Designing a minibinder against a YceI-like domain

The surface this binder covers is mostly loop, with a few strand residues alongside, and it mixes hydrophobic side chains, charged groups and exposed backbone. It belongs to a lipid/polyisoprenoid-binding YceI-like domain-containing protein from Erythrobacteraceae. Every structure and outcome here is a model's prediction, not a laboratory measurement.

Target sequence: MSPRRRLSATLAALTAASLAWTSPLGAAVPSVRIVPESDLRFGTFMVFGSGSRTVSATGLVTDNSIVALEGNPTGPARFTVSYDRGNESNHILDIELDVVVSPVDRTVLGGVEGRLSAFQTDLSGAGAIVPGRPIRVRLRNCRNRVCSQSFSVGARLDVTRSYGGADLVIPIPVDAAVVSVIRQTR

Starting binder: MTLRELFDLFAGPPDEDPAGNRVRMPDSIDENIRFIEAALPLLKPEERPLFERALAEFRAERAARQ

Folding the sequences together gives this model.
Amino acid sequence: MSPRRRLSATLAALTAASLAWTSPLGAAVPSVRIVPESDLRFGTFMVFGSGSRTVSATGLVTDNSIVALEGNPTGPARFTVSYDRGNESNHILDIELDVVVSPVDRTVLGGVEGRLSAFQTDLSGAGAIVPGRPIRVRLRNCRNRVCSQSFSVGARLDVTRSYGGADLVIPIPVDAAVVSVIRQTR
Amino acid sequence: MTLRELFDLFAGPPDEDPAGNRVRMPDSIDENIRFIEAALPLLKPEERPLFERALAEFRAERAARQ
């Protein structure tokens, strides 16, 4: 029995174990992301009991049973959804994404409660948003590594006051996922 | 004096750089009553019914607590 043969087998096993730890860190993989560009802004107002303010996807404001106070801007939330193909293709791409606005829990601070509803968007063909229901976004004829689309989200804020006041900050959770990526024929 | 300027006397000044949505109110029933009473002479006719209803509601609430 040759002791040289056992040493060779041991070295081969160690080499194989070393290769098992070299996970591939190859080409960049495709990704999708949402970038919040601006918050949904209802400005400053007061309620005595209950009231509401609606900011549309185009920035129109409608009030009910509130007193508007000047000084703070109003406007819809804005987002940019982007698809980054990484190093996966140099073709012209047609991309379908699903964009989802998640349900927003009521917010309570001090004696003031706020709820968002009646979500809306300027994304073509959508208009009204049902929280949790995907909105299909189509990025067509994408020639660049990154393709993107910006959109706005408006909503209605209902407020109920028992006592005191508050500065309510209500973020809008938005996510996106890839549905399909189709390569065009050149 | 504007309605906003009167409100700031009762609720305190706003934050210098407020973020987004803001609902502000005087803290107590008595302060709300005093604010509305002081605001009545400043109101446009279309604003008056909302304030008068609120005043009646706050006064009833104060009376129920005594």

The 66-residue binder has three helices, with loops and a short strand between the first two. Each variant is compared with the reference, the best design so far. Changed positions always belong to the binder.

1. I to Q at position 36, in helix 2, replaces a side chain resting on the target's F48. For the complex, the change is predicted to be affinity-neutral. Glutamine still meets F48, which suggests that this contact tolerates a polar tip. The reference stays.

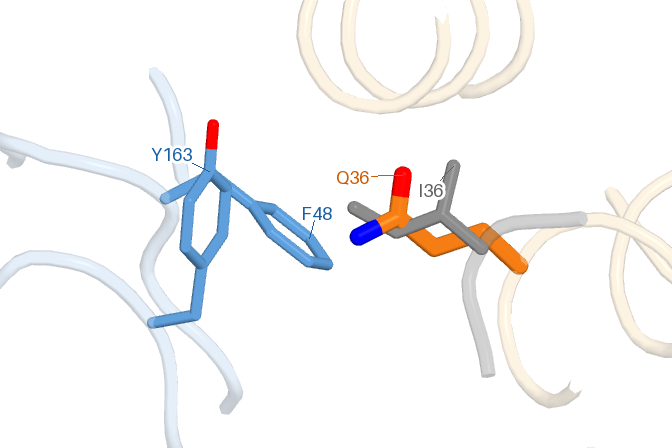
I to Q at position 36 near the target's F48 and Y163, with the old side chain gray, the new one orange and target residues blue. Dashes in these pictures mark polar contacts in a single prediction; the description keeps to bonds found in a majority of the models.

2. M to L at position 25 alters a loop residue touching the target's M46, V47, F48, R161, G164 and G165. The variant is predicted to associate about as readily as the reference. Leucine keeps M46, F48 and R161, apparently enough, but methionine is retained.

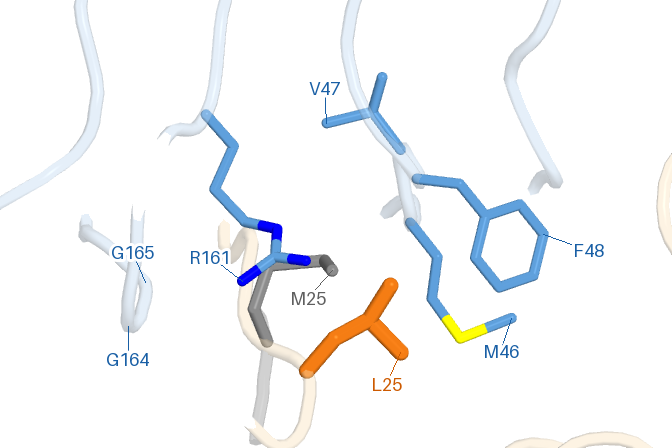
M to L at position 25 among the target's M46, V47, F48 and R161.

3. E to K at position 61 reverses a helix 3 charge that only grazes the target's Y163. In the model, the design binds no differently. Lysine finds no lasting partner, so the position is probably too peripheral to matter. Glutamate stays.

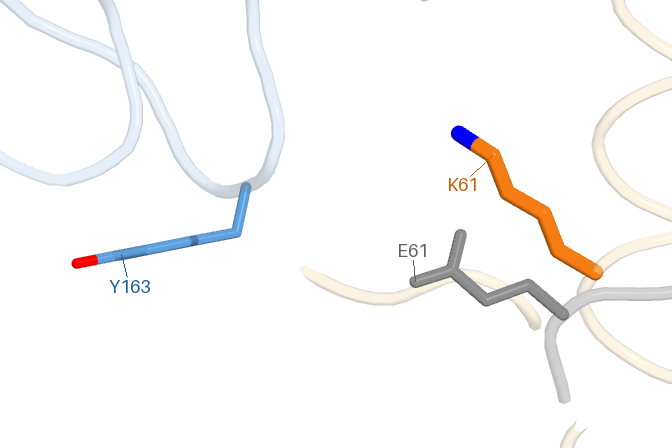
E to K at position 61 with the target's Y163.

4. D to E at position 15 lengthens an acidic loop residue near the target's D167. With this change, computed binding comes out about equal to the reference. The like charges remain close, so any repulsion presumably persists. Aspartate stays.

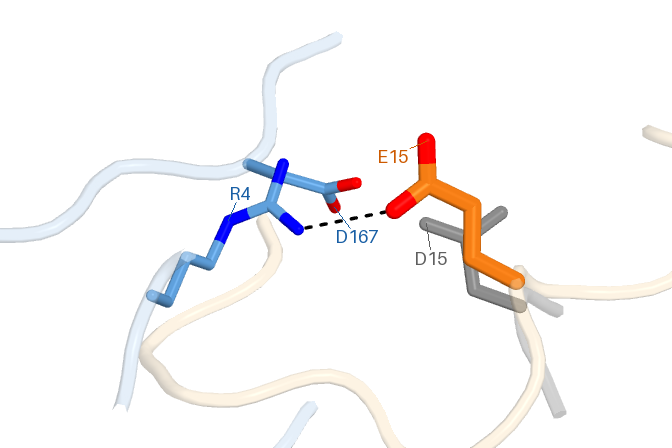
D to E at position 15 with the target's R4 and D167.

5. R to E at position 4, in helix 1, replaces a residue hydrogen bonded to the backbone of the target's E70. Predicted binding is greatly improved. Glutamate also bonds to that backbone and lies against the target's L69 and E70. The binder's G20, N21 and R24 gain contacts with the target's N72, L168 and L69, respectively. Better overall seating may outweigh the like charge of E70. This variant becomes the reference.

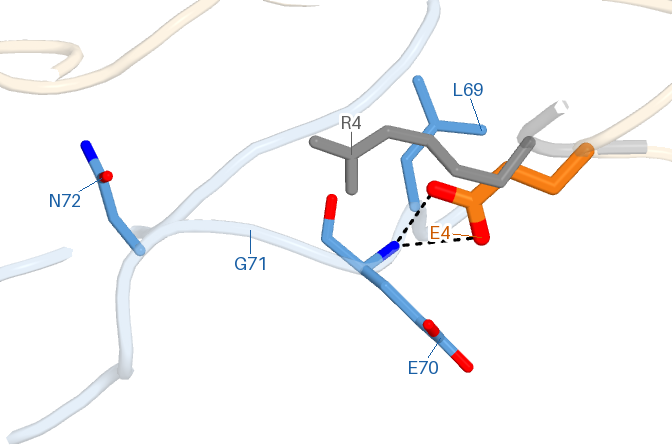
R to E at position 4 beside the target's L69, E70 and N72.

6. M to F at position 25 puts a ring where methionine now touches the target's M46, V47, F48 and R161. The prediction is a large loss for binding. The model cannot place the binder reliably. Since leucine is tolerated in variant 2, the rigid ring may simply be too bulky. Methionine stays.

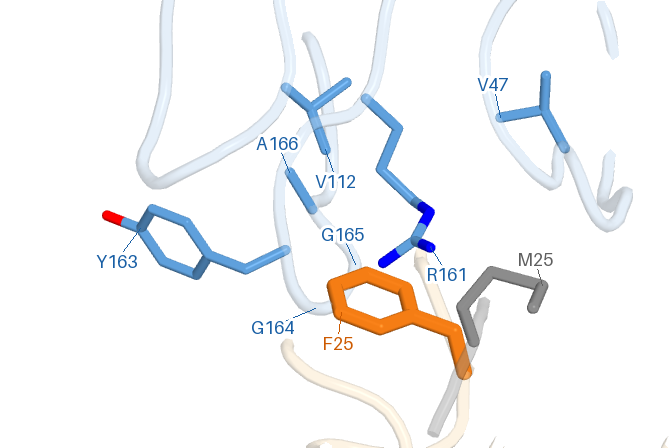
M to F at position 25, laid onto the earlier design's pose, near the target's V47, V112 and R161.

7. V to F at position 23 enlarges a strand residue that contacts the target's F45 and V112 and pairs with the backbone of A166. The change is predicted to be strongly affinity-reducing. No dependable binding arrangement emerges. A ring wedged here would plausibly push the paired backbones apart, and valine is kept.

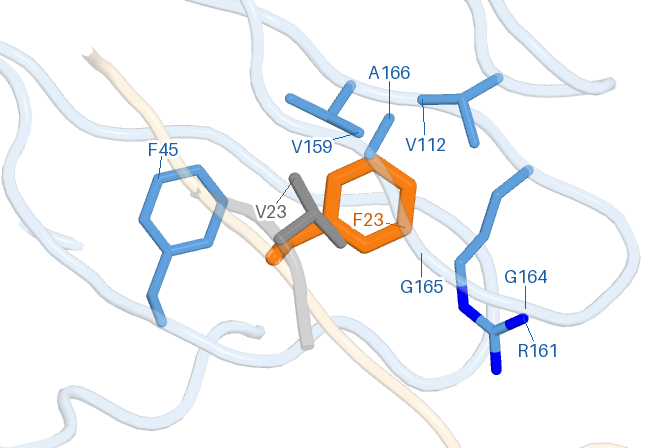
V to F at position 23 among the target's F45, V112, V159 and A166.

8. L to N at position 50, in helix 3, replaces a side chain lying against the target's F48 and S65. The variant is expected to associate far less readily than the reference. Its placement is uncertain, but a small polar amide is probably poor cover for F48. Leucine remains.

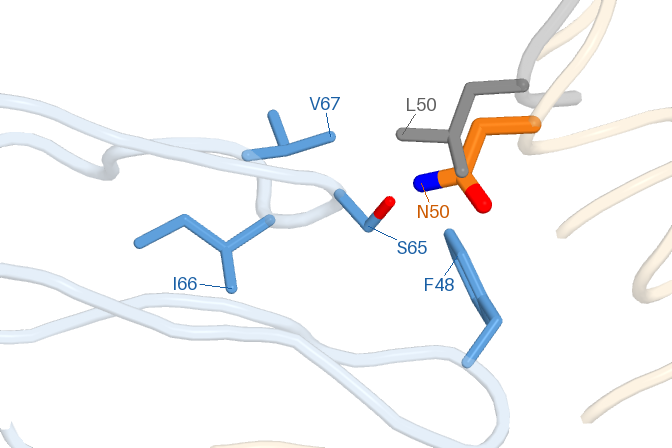
L to N at position 50 near the target's F48, S65 and V67.

9. N to M at position 21 alters a strand residue that touches the target's F42 and L168 and hydrogen bonds to both backbones. This makes the design bind worse in the model. Methionine reaches the target's F45, L157 and L168 and keeps the backbone pairing, but cannot form the side-chain hydrogen bonds. The added hydrophobic contact apparently does not compensate, so the reference stays.

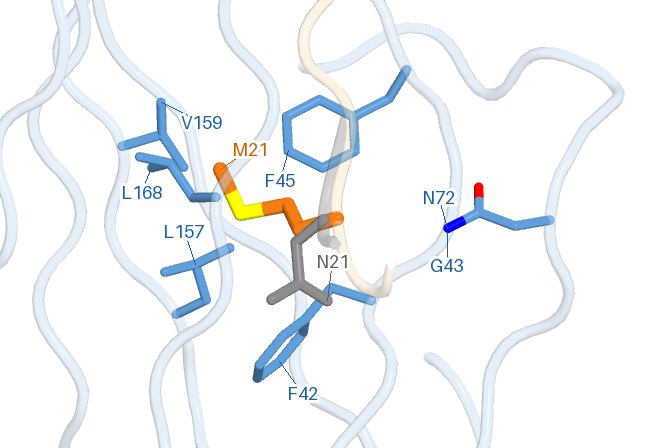
N to M at position 21 among the target's F42, F45, L157 and L168.

10. N to T at position 21 replaces the same asparagine, with its bonds to the target's F42 and L168. Computed binding comes out stronger than for the reference. Threonine keeps the bond to F42, touches both residues and preserves the backbone pairing with L168, while the binder's G20 gains a backbone bond to the target's G43. Its hydroxyl and strand-favoring branched shape likely suit the site. This is the new reference.

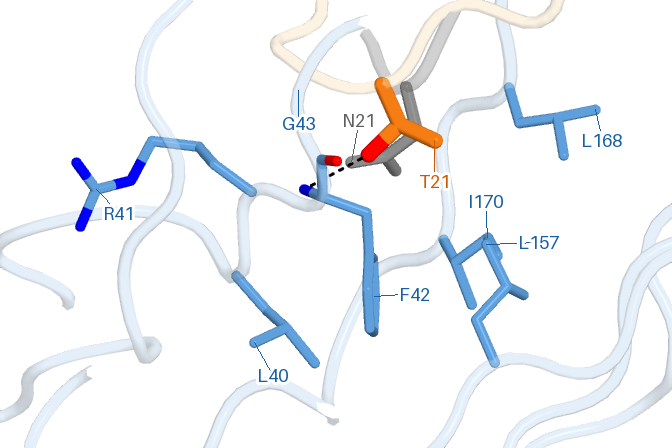
N to T at position 21 beside the target's F42, G43 and L168.

11. R to E at position 24 reverses the charge of a loop residue that lies along the target's T44 and L69 and pairs with the backbone of F45. Predicted binding is severely impaired. Glutamate keeps all these contacts, so they do not explain the result. Arginine stays.

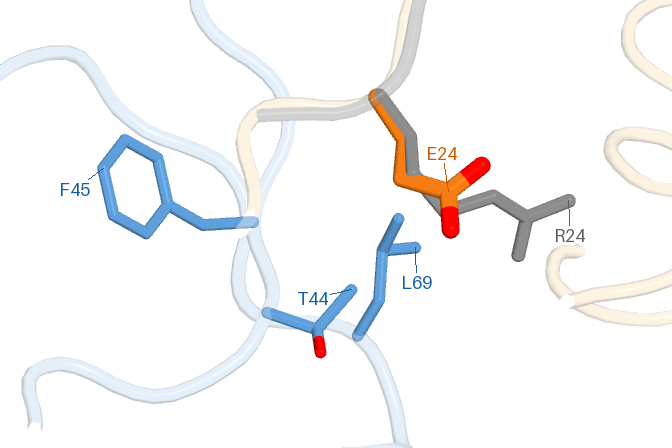
R to E at position 24 with the target's T44, F45 and L69.

12. F to L at position 7 shrinks a helix 1 residue touching the target's M46 and L69. The model reads this as a gain for binding. Leucine touches only M46, but the binder's L3 and F51 now join it there, and its N32 hydrogen bonds to the target's R161. The smaller side chain may let the helices settle around M46. This variant becomes the reference.

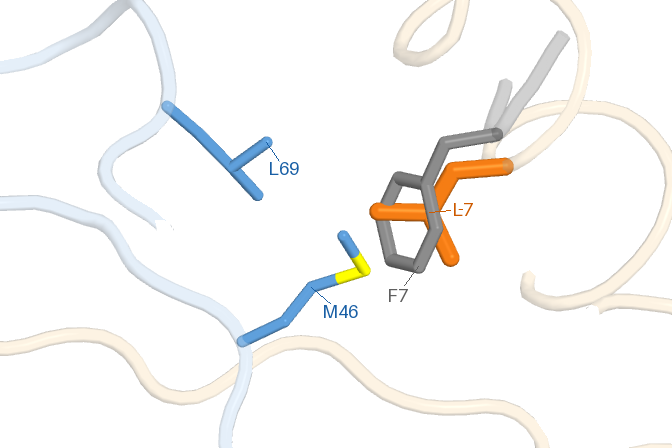
F to L at position 7 beside the target's M46 and L69.

13. R to K at position 24 keeps the positive charge of the residue lying along the target's T44 and L69. The change is predicted to be affinity-reducing. Lysine retains the backbone bond to the target's F45 but loses both side-chain contacts. Together with variant 11, this suggests that arginine offers something beyond charge, perhaps its flat guanidinium group. It is retained.

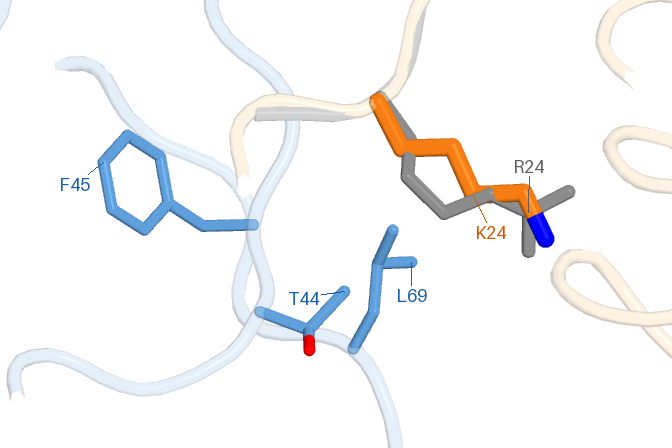
R to K at position 24 with the target's T44, F45 and L69.

14. L to M at position 50 puts a flexible hydrophobic chain where leucine meets the target's F48 and S65. The variant is expected to associate much less readily than the reference. Methionine leaves F48 for the target's S65 and I66, and helix 1 trades contacts, losing the bond from the binder's E4 to the target's E70. Given variant 8, both leucine's shape and its hydrophobicity seem to matter. The reference stays.

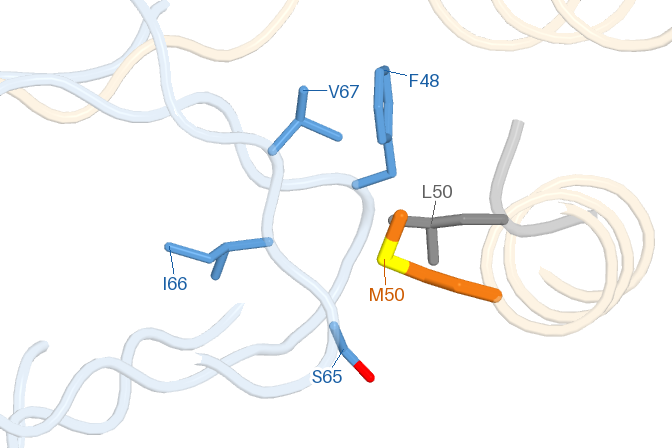
L to M at position 50 near the target's F48, S65 and I66.

15. A to N at position 19 enlarges a loop residue that touches the target's D167 and bonds through its backbone to N72. The modelled design binds far worse. Asparagine only brushes the target's D39 and R41, and the binder's G20 loses its backbone bonds to the target's F42 and G43. The larger side chain seems to displace the loop, so alanine stays.

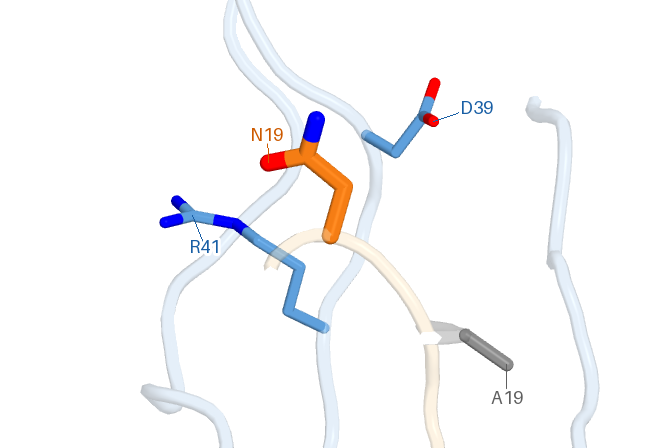
A to N at position 19, with the old binder laid onto the new pose, near the target's D39 and R41.

16. F to M at position 51, in helix 3, removes a ring contacting the target's M46, F48 and V67. Computed binding comes out far weaker than for the reference. Methionine reaches only F48, and the binder's L3 and E4 lose contacts too. The broad ring probably fills this patch and helps position helix 1. Phenylalanine stays.

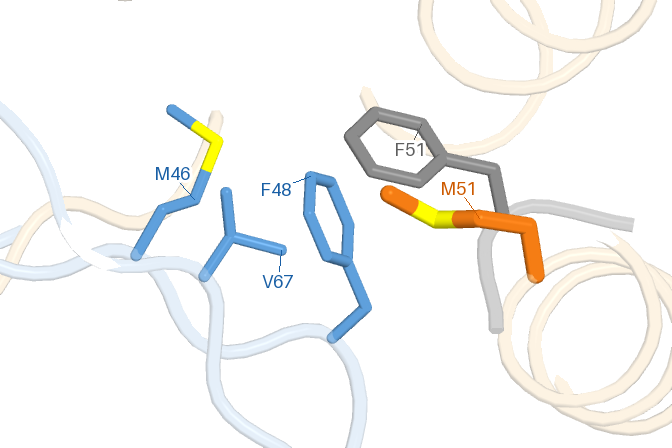
F to M at position 51 with the target's M46, F48 and V67.

The best design is variant 12, which carries R to E at position 4, F to L at position 7 and N to T at position 21. It is predicted to bind far better than the start, with a confidently modelled interface.

Final binder: MTLEELLDLFAGPPDEDPAGTRVRMPDSIDENIRFIEAALPLLKPEERPLFERALAEFRAERAARQ

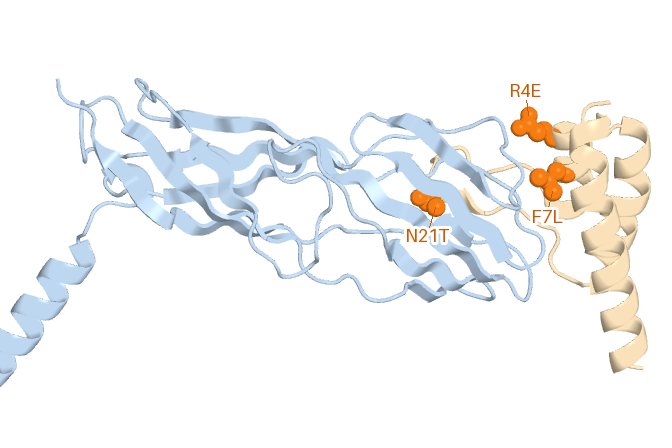
The final complex, with the target pale blue, the binder pale orange and side chains that differ from the start as orange spheres.

The predictions favor a binder whose residues 20 to 24 pair with the target's backbone at F42, G43, F45, A166 and L168, with the binder's R22 forming a salt bridge to the target's D167. Along this stretch they prefer a small alanine at 19, a short hydrogen-bonding threonine at 21, a compact valine at 23 and arginine at 24, with methionine or leucine at 25.

They also favor closely fitted hydrophobic cover for the target's M46, F48 and V67, from leucines at 7 and 50 and phenylalanine at 51, along with glutamate at 4 beside the target's L69 and E70. Binder positions 15, 36 and 61 tolerate the changes tried. What the predictions advise against is extra bulk at 19, 21, 23 or 25, a polar residue at 50, and treating lysine as equivalent to arginine at 24 or methionine as a stand-in at 50 or 51.